A binder for this HTH hxlR-type domain-containing protein from Actinomycetes faced a chemically mixed surface. The target's helices set acids beside arginines, its strands carried aromatic rings, and a loop placed two prolines between further arginines. Covering such a site means burying nonpolar surface while compensating charged groups for the water they lose.

Target sequence: MTSGTPIPRECSIADALSVLGERWTFLAIREMVYGAHRFEQIAGFTGATRDILAERLRKLEEHGVVERRQYSARPPRFEYHLTESGQQLLPVLMALATWGHNWASGPVVPRGFLHECGNPLQIDYSCHACGLPVRAEGIEPMPDEPA

Starting minibinder, 74 residues: SEEELAFKFALVQDVFSEEEYAAIAEAMRAGEEAREALAEYLREKYGPSADEKIELLSDEEFIKYFLEVYDEEQ

Computed backbone of the complex, before any changes:
Amino acid sequence: MTSGTPIPRECSIADALSVLGERWTFLAIREMVYGAHRFEQIAGFTGATRDILAERLRKLEEHGVVERRQYSARPPRFEYHLTESGQQLLPVLMALATWGHNWASGPVVPRGFLHECGNPLQIDYSCHACGLPVRAEGIEPMPDEPA
Amino acid sequence: SEEELAFKFALVQDVFSEEEYAAIAEAMRAGEEAREALAEYLREKYGPSADEKIELLSDEEFIKYFLEVYDEEQ
């Protein structure tokens, strides 16, 4: 451990937030998961202002999460689609929704999601290596050297 | 470069309202003073996040492309 003034940690959570941590970003991704690919649809369903949504989509494209696909030459028109890396955010999105449903929603709880099994979606987390539940007291940071 | 102009066109169309889109075409026809007046209005309305798109109103190559595409739609 460092003995001096603490400095910000490098970590994969911080890296993810540099791409995903701004307002509206996950909601835009949600809409593409739901099959909305045109700018107007995404803006309408998220409620983001158009200039902000355009900036969020540009950033997602820059980081390879989203790609543009032109579907009209004249006038030029584009759709936005999740890349392979963007599609890997689906479990992350569902975890966020589960937490929000259980802990952040107000007295009128929004409808959740149905799993293909017919039950309301609930997500549990288990360690891939051993199958045991992921719990806060069972996790510690991997040791590393300070910078 | 036509691919770049197409994307820039789509950015303007995505960000601005239908009324603003038409106003941009009108200002582009009217000349530099009209374009600058509209740009100032849009900067005030949208703030810095729209600056890149607003800068396109001064790009002569883009103006020519925009009006060509806009006129074909009308």

Initially, the binder's first helix stretched from target Pro76 across Phe78 to Arg50 and Asp51, while its fifth helix lay against target Arg74 through Arg77. All structures and effects of edits were inferred from computation, and none was measured. Each variant was made from the best design so far, called the current lead.

## Variant 1: Ser58Asn

With Ser58Asn adopted, the target was predicted to be held more tightly, and this variant became the current lead. Neither side chain at this fourth-helix position made lasting contact with the target, so the contacts did not explain the gain.

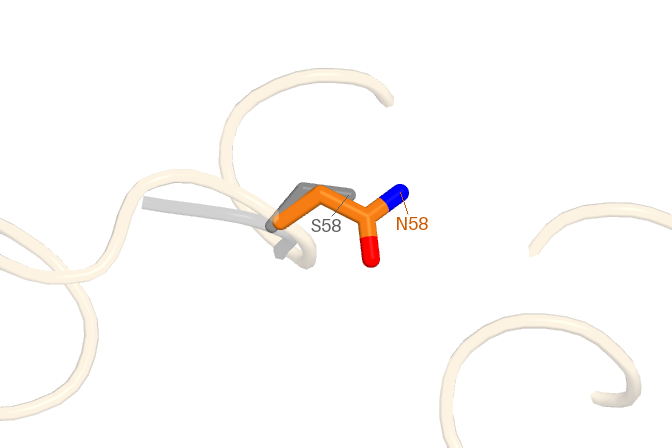
Ser58Asn, with the old side chain gray and the new one orange; target residues, blue in other close-ups, were too distant to draw. Only one of the repeated predictions is pictured each time, with dashes for its possible hydrogen bonds; some don't hold up in repeat predictions, and the text doesn't count them.

## Variant 2: positions 9 and 15

The binder with Phe9Tyr and Val15Asp was expected to bind far less avidly than the current lead and was discarded. In the first helix, Phe9 had rested on target Pro76 and Val15 on target Asp51; the variant could not be placed reliably. Repulsion between the new aspartate and Asp51 was plausible, although neither edit was tested alone.

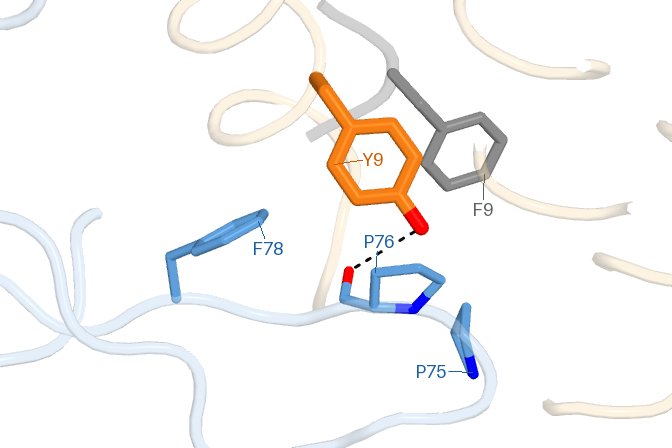
Phe9Tyr beside target Pro75, Pro76 and Phe78.

## Variant 3: positions 9, 11, 14 and 50

For Phe9Met, Leu11Gln, Asp14Glu and Ala50Ser together, predicted affinity improved, and all four were carried forward. Binder Glu14 kept the aspartate's contact with target Phe39 and its backbone hydrogen bond to Arg50. Longer by one methylene, it also packed against and hydrogen-bonded to target Tyr80, and no longer crowded the like charge of Glu40.

Met9 stayed on target Pro76, Gln11 lost a glancing contact with target Ala54, and Ser50 still only brushed target Asp51. Binder Glu2 gained a salt bridge to target Arg74. Glu14 offered the clearest chemical rationale, but the gain belonged to the group.

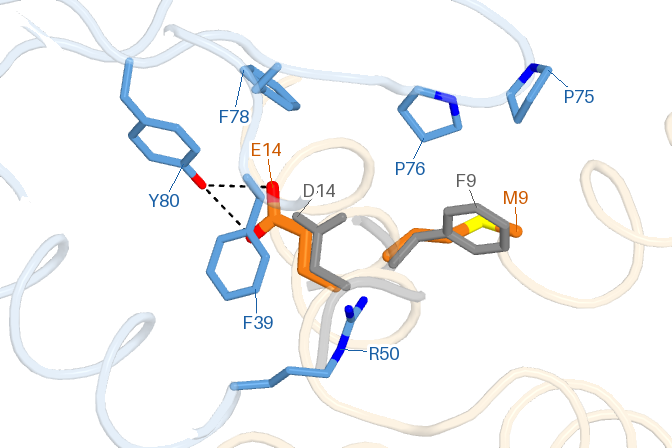
Asp14Glu and Phe9Met with target Phe39, Arg50, Pro76 and Tyr80.

## Variant 4: positions 13 and 15

Relative to the current lead, Gln13Trp with Val15Phe seemed in the model to favor complex formation, and both were kept. Gln13 had only grazed target Arg50 and Arg77, whereas tryptophan lay against Glu40 and Arg77 and made a backbone hydrogen bond to Arg50. Phe15 retained packing on target Asp51 and added a hydrogen bond between their backbones.

The backbone of binder Phe16 also engaged target Arg50, while binder Ser49 lost its hydrogen bond to Asp51. The two rings may have seated the end of the first helix where its backbone could bond.

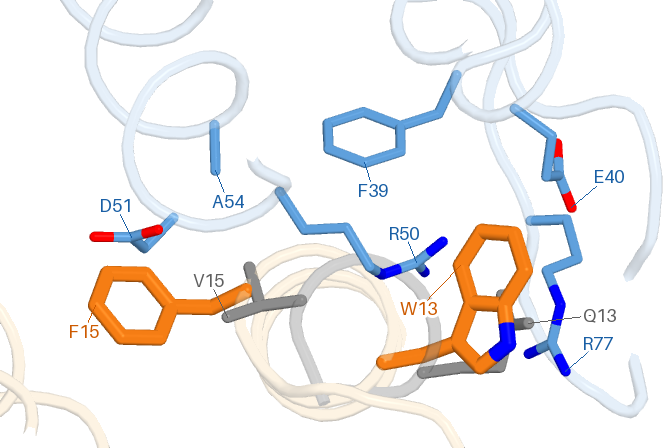
Gln13Trp and Val15Phe among target Glu40, Arg50, Asp51 and Arg77.

## Variant 5: Glu14Gly

When Glu14Gly was introduced, predicted binding declined sharply, and the edit was rejected. No dependable complex emerged. Glycine removed the side chain that had met target Phe39 and Tyr80, and its flexibility may also have loosened the helix end facing target Arg50.

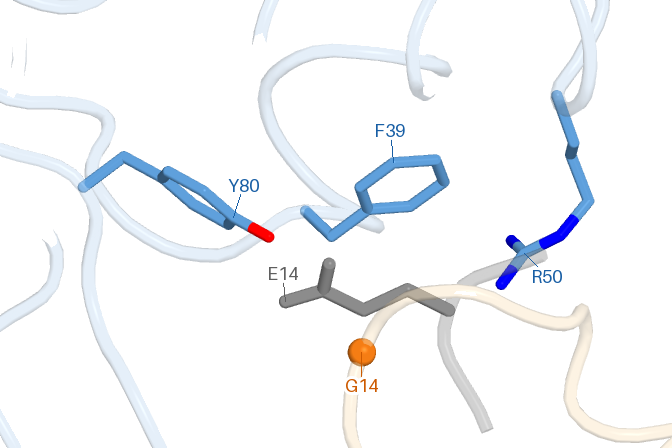
Glu14Gly beside target Phe39, Arg50 and Tyr80.

## Variant 6: positions 2, 14, 16 and 72

With Glu2Leu, Glu14Phe, Phe16Tyr and Glu72Gln, the target was predicted to be held far more weakly, so the current lead stood. The edits removed two acids paired with target Arg74 and the hydrogen-bond partner of target Tyr80, and altered a loop residue bonded to target Arg50. With the binder's placement uncertain, no single cause could be assigned.

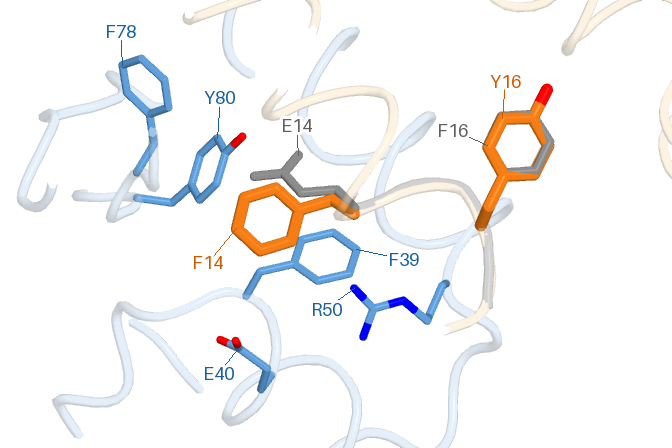
Glu14Phe and Phe16Tyr, superimposed on the earlier design's pose, near target Phe39, Arg50 and Tyr80.

## Variant 7: positions 17, 69, 72 and 73

The binder carrying Ser17Asp, Val69Ile, Glu72His and Glu73Gln was expected to bind much less avidly and was set aside. Loop residue Ser17 had scarcely reached target Arg50. In the fifth helix, Val69 had touched target Arg74 and Pro75, while Glu72 and Glu73 had paired with target Arg74 and Arg77, respectively. Losing both charges probably mattered, though no reliable structure was available to support this.

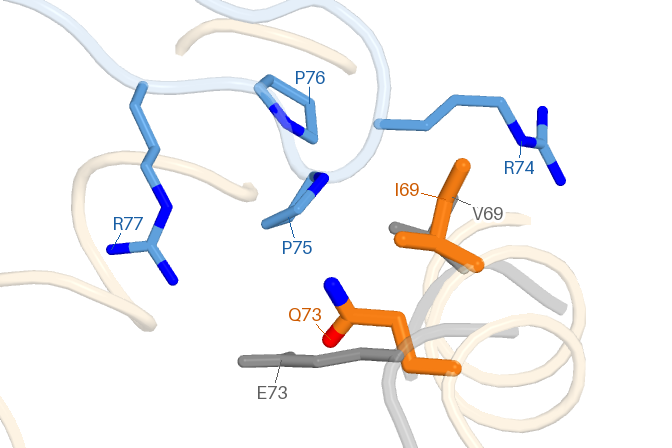
Val69Ile and Glu73Gln beside target Arg74, Pro75, Pro76 and Arg77.

## Variant 8: positions 14, 15, 68 and 73

For Glu14Lys, Phe15Leu, Glu68Tyr and Glu73Lys, computed affinity was severely compromised, and none was retained. The three glutamates had engaged target Tyr80, Arg74 and Arg77, respectively, and Phe15 had covered target Asp51. The new contacts were uncertain, but placing lysines near target arginines plausibly turned attraction into repulsion.

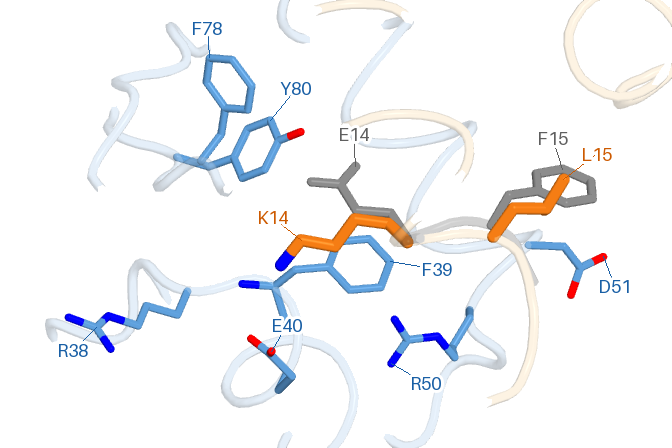
Glu14Lys and Phe15Leu, overlaid on the earlier design's pose, near target Phe39, Arg50, Asp51 and Tyr80.

## Variant 9: positions 68 and 72

Glu68Arg with Glu72Phe appeared in the model to disfavor complex formation, leaving the current lead in place. Both glutamates had formed salt bridges with target Arg74. Now Arg68 brought a positive charge near it, and Phe72 offered only packing. Binder Glu2 also lost its bridge, and Val69 left target Arg74 and Pro75. An aromatic contact apparently could not compensate for the dismantled acidic cluster.

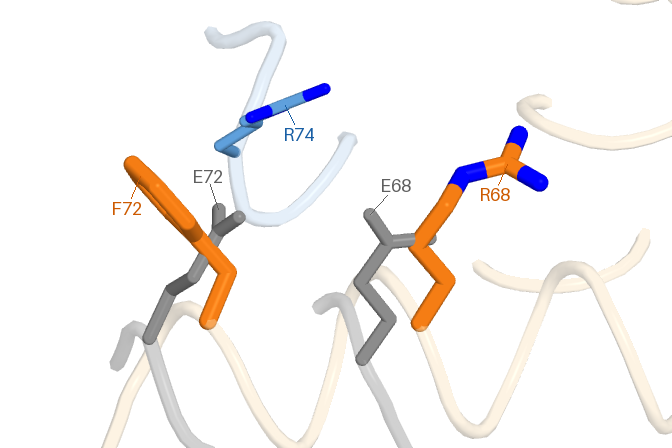
Glu68Arg and Glu72Phe around target Arg74.

## Variant 10: Glu14Phe

When Glu14Phe was introduced alone, predicted binding fell steeply, and glutamate stayed. The variant had no trustworthy bound arrangement. Although target Phe39 and Tyr80 made the neighborhood aromatic, a phenyl ring could not reproduce the hydrogen bond to Tyr80 and may have been too bulky.

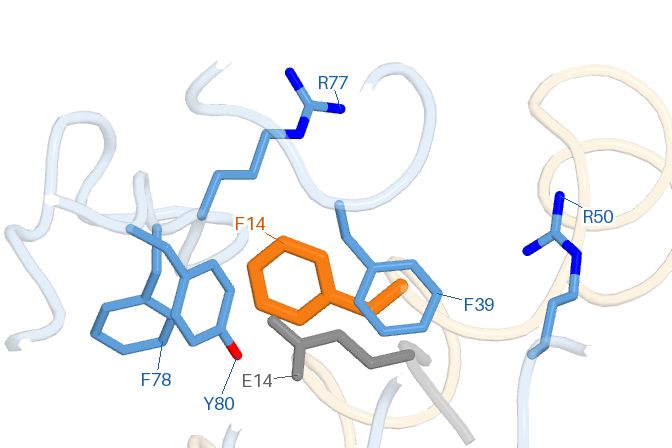
Glu14Phe with target Phe39, Arg50, Phe78 and Tyr80.

## Variant 11: positions 10, 15, 68 and 72

With Ala10Ser, Phe15Val, Glu68Asp and Glu72Leu, the modelled hold on the target was much weaker, and the variant was dropped. Ser10 still met target Phe78. Val15 touched target Asp51 without the backbone bond, the shorter Asp68 lost target Arg74, and Leu72 merely packed against that arginine.

Binder Glu2 and Val69 also released Arg74, and Phe16 lost its bond to target Arg50. Binder Ser49 regained its bond to Asp51, apparently too little to offset losses at both ends of the interface.

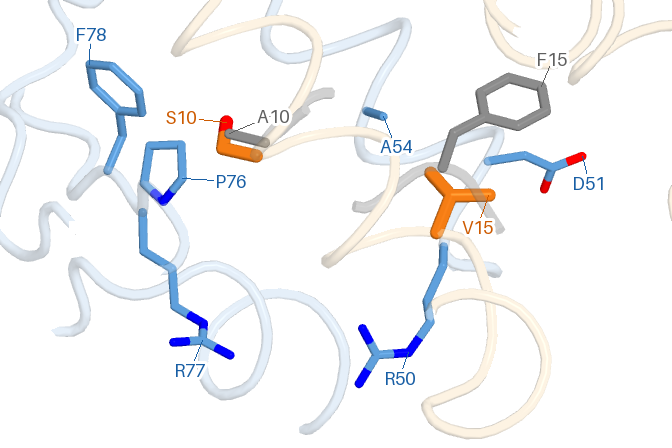
Phe15Val and Ala10Ser with target Arg50, Asp51 and Phe78.

## Variant 12: positions 9 and 11

The binder with Met9Phe and Gln11Leu was expected to bind more avidly and became the current lead. Both edits restored starting residues, showing that a successful group of edits could still be refined. Phe9 replaced methionine on target Pro76, while Leu11 reached target Arg58, where glutamine had made no lasting contact.

Binder Glu52 gained a salt bridge to Arg58, although binder Lys53 also approached that positive charge. Binder Tyr65 met Pro76, and Phe7 left target Phe78. Better nonpolar packing may have contributed.

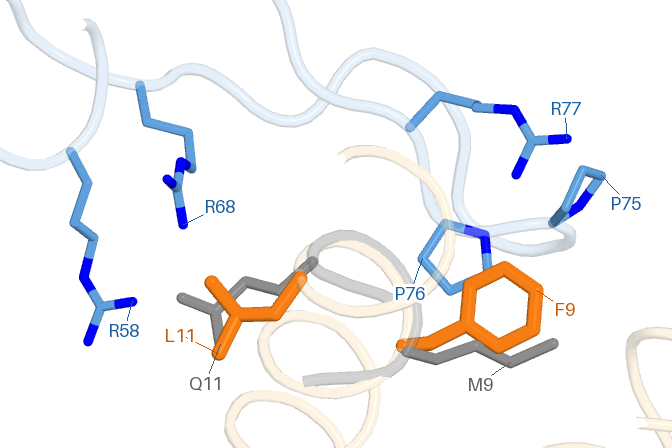
Met9Phe and Gln11Leu with target Arg58, Pro75 and Pro76.

## Variant 13: Leu38Ile

For Leu38Ile, predicted affinity was essentially unaltered, and leucine was retained. Neither isomer engaged the target steadily from this third-helix position, consistent with a conservative change outside the interface.

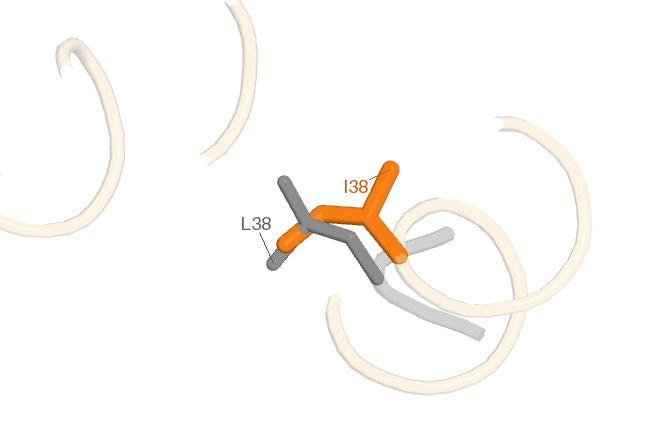
Leu38Ile, with no target residue near enough to draw.

## Variant 14: Trp13Glu

Relative to the current lead, Trp13Glu was computed to disfavor complex formation and was not kept. Glutamate preserved the backbone bond to target Arg50 and gained a salt bridge to Arg77, but sat near the target's acidic Glu40. The indole packing disappeared, as did binder Phe15's backbone bond to target Asp51. Between opposite charges, a broad neutral ring seemed the better fit.

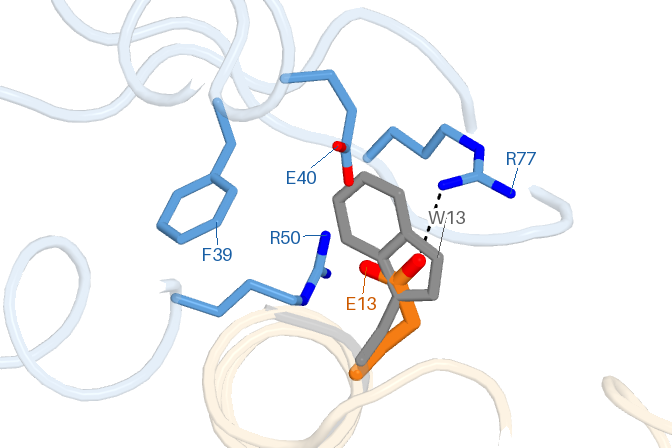
Trp13Glu among target Glu40, Arg50 and Arg77.

## Variant 15: positions 9 and 72

When Phe9Pro and Glu72Tyr were introduced, modelled binding declined greatly, and both were rejected. No convincing complex remained. Proline removed the ring on target Pro76 and may have distorted the first helix, while tyrosine could not sustain the salt bridge to target Arg74. Their separate costs were unknown.

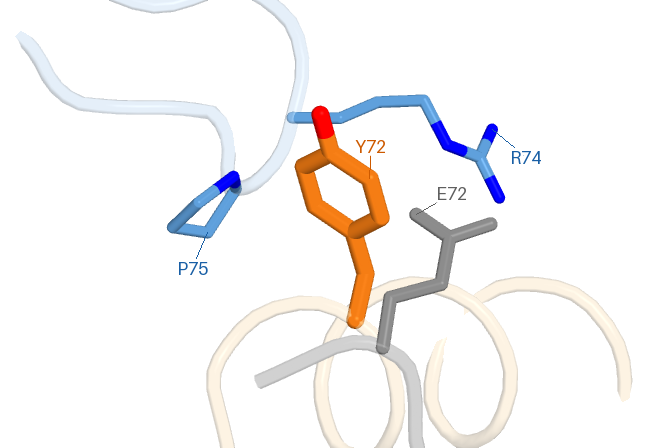
Glu72Tyr, placed on the earlier design's pose, beside target Arg74 and Pro75.

## Variant 16: Phe15Val

With Phe15Val alone, the target was predicted to be held far more weakly, so phenylalanine remained. Valine still touched target Asp51 but lost the backbone bond to it and the packing on target Ala54. Binder Trp13 and Phe16 lost their bonds to target Arg50, and Leu11 left target Arg58. The ring thus appeared to position its neighbors as well as supply contacts.

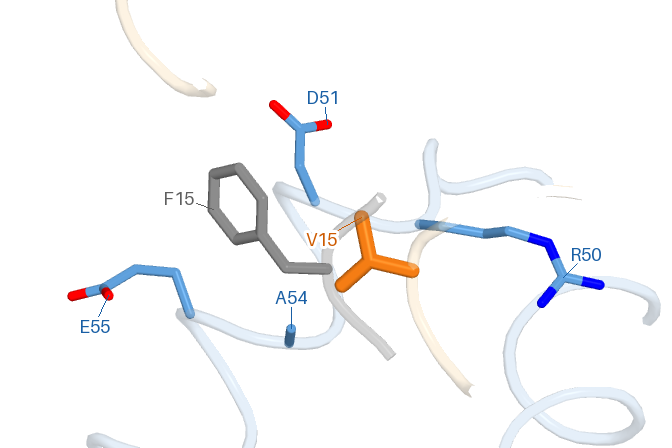
Phe15Val beside target Arg50, Asp51 and Ala54.

## Variant 17: Ala6Met

The binder with Ala6Met was expected to bind far less avidly than the current lead, which stayed unchanged. Alanine's methyl group had fitted against target Pro76, whereas the variant could not be positioned with confidence. There was probably too little room beneath the first helix for methionine.

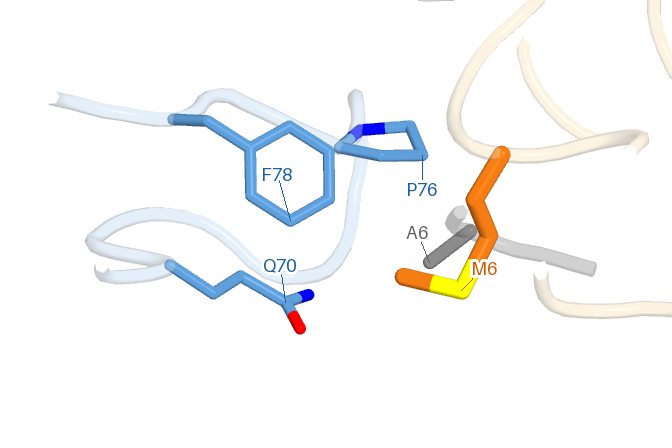
Ala6Met near target Gln70, Pro76 and Phe78.

## Variant 18: positions 15 and 65

For Phe15Met with Tyr65Phe, predicted affinity was heavily compromised, and neither was adopted. Phe65 preserved the fifth helix's contact with target Pro76. Met15 touched target Asp51 but, like valine, lost the backbone bond and the contact with target Ala54. This suggested position 15 as the cause, without excluding a role for the missing tyrosine hydroxyl.

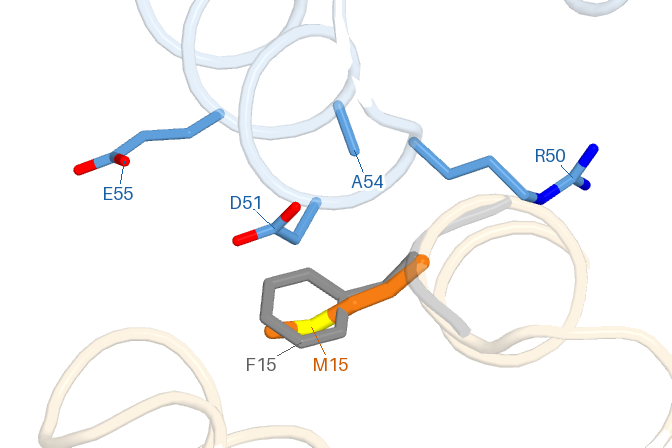
Phe15Met beside target Arg50, Asp51 and Ala54.

## The resulting design

Variant 12 was the best overall, with predicted binding far stronger than at the start. It differed from the starting design by Gln13Trp, Asp14Glu, Val15Phe, Ala50Ser and Ser58Asn.

Final sequence: SEEELAFKFALVWEFFSEEEYAAIAEAMRAGEEAREALAEYLREKYGPSSDEKIELLNDEEFIKYFLEVYDEEQ

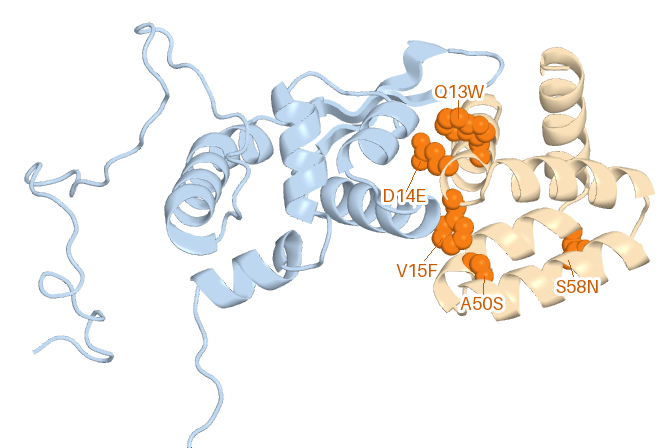
The final complex, with the target pale blue, the binder pale orange and side chains changed from the start as orange spheres.

The predictions favored a first helix ending in a glutamate between two aromatic residues: Trp13 against target Glu40 and Arg77, Glu14 bonded to target Tyr80, and Phe15 over target Asp51 and Ala54. Backbone hydrogen bonds to target Arg50 and Asp51 completed this anchor. Earlier in the helix, they favored a small Ala6 against target Pro76 and, as a pair, nonpolar Phe9 and Leu11 against target Pro76 and Arg58. The favored designs also kept binder Glu2, Glu68 and Glu72 around target Arg74, and Glu73 beside target Arg77.

Single edits argued against bulk at binder position 6, an acid at 13, glycine or phenylalanine at 14, and valine at 15. Evidence against proline in the first helix, or against neutralizing or reversing the fifth helix's acids, came only from combined edits and was less certain.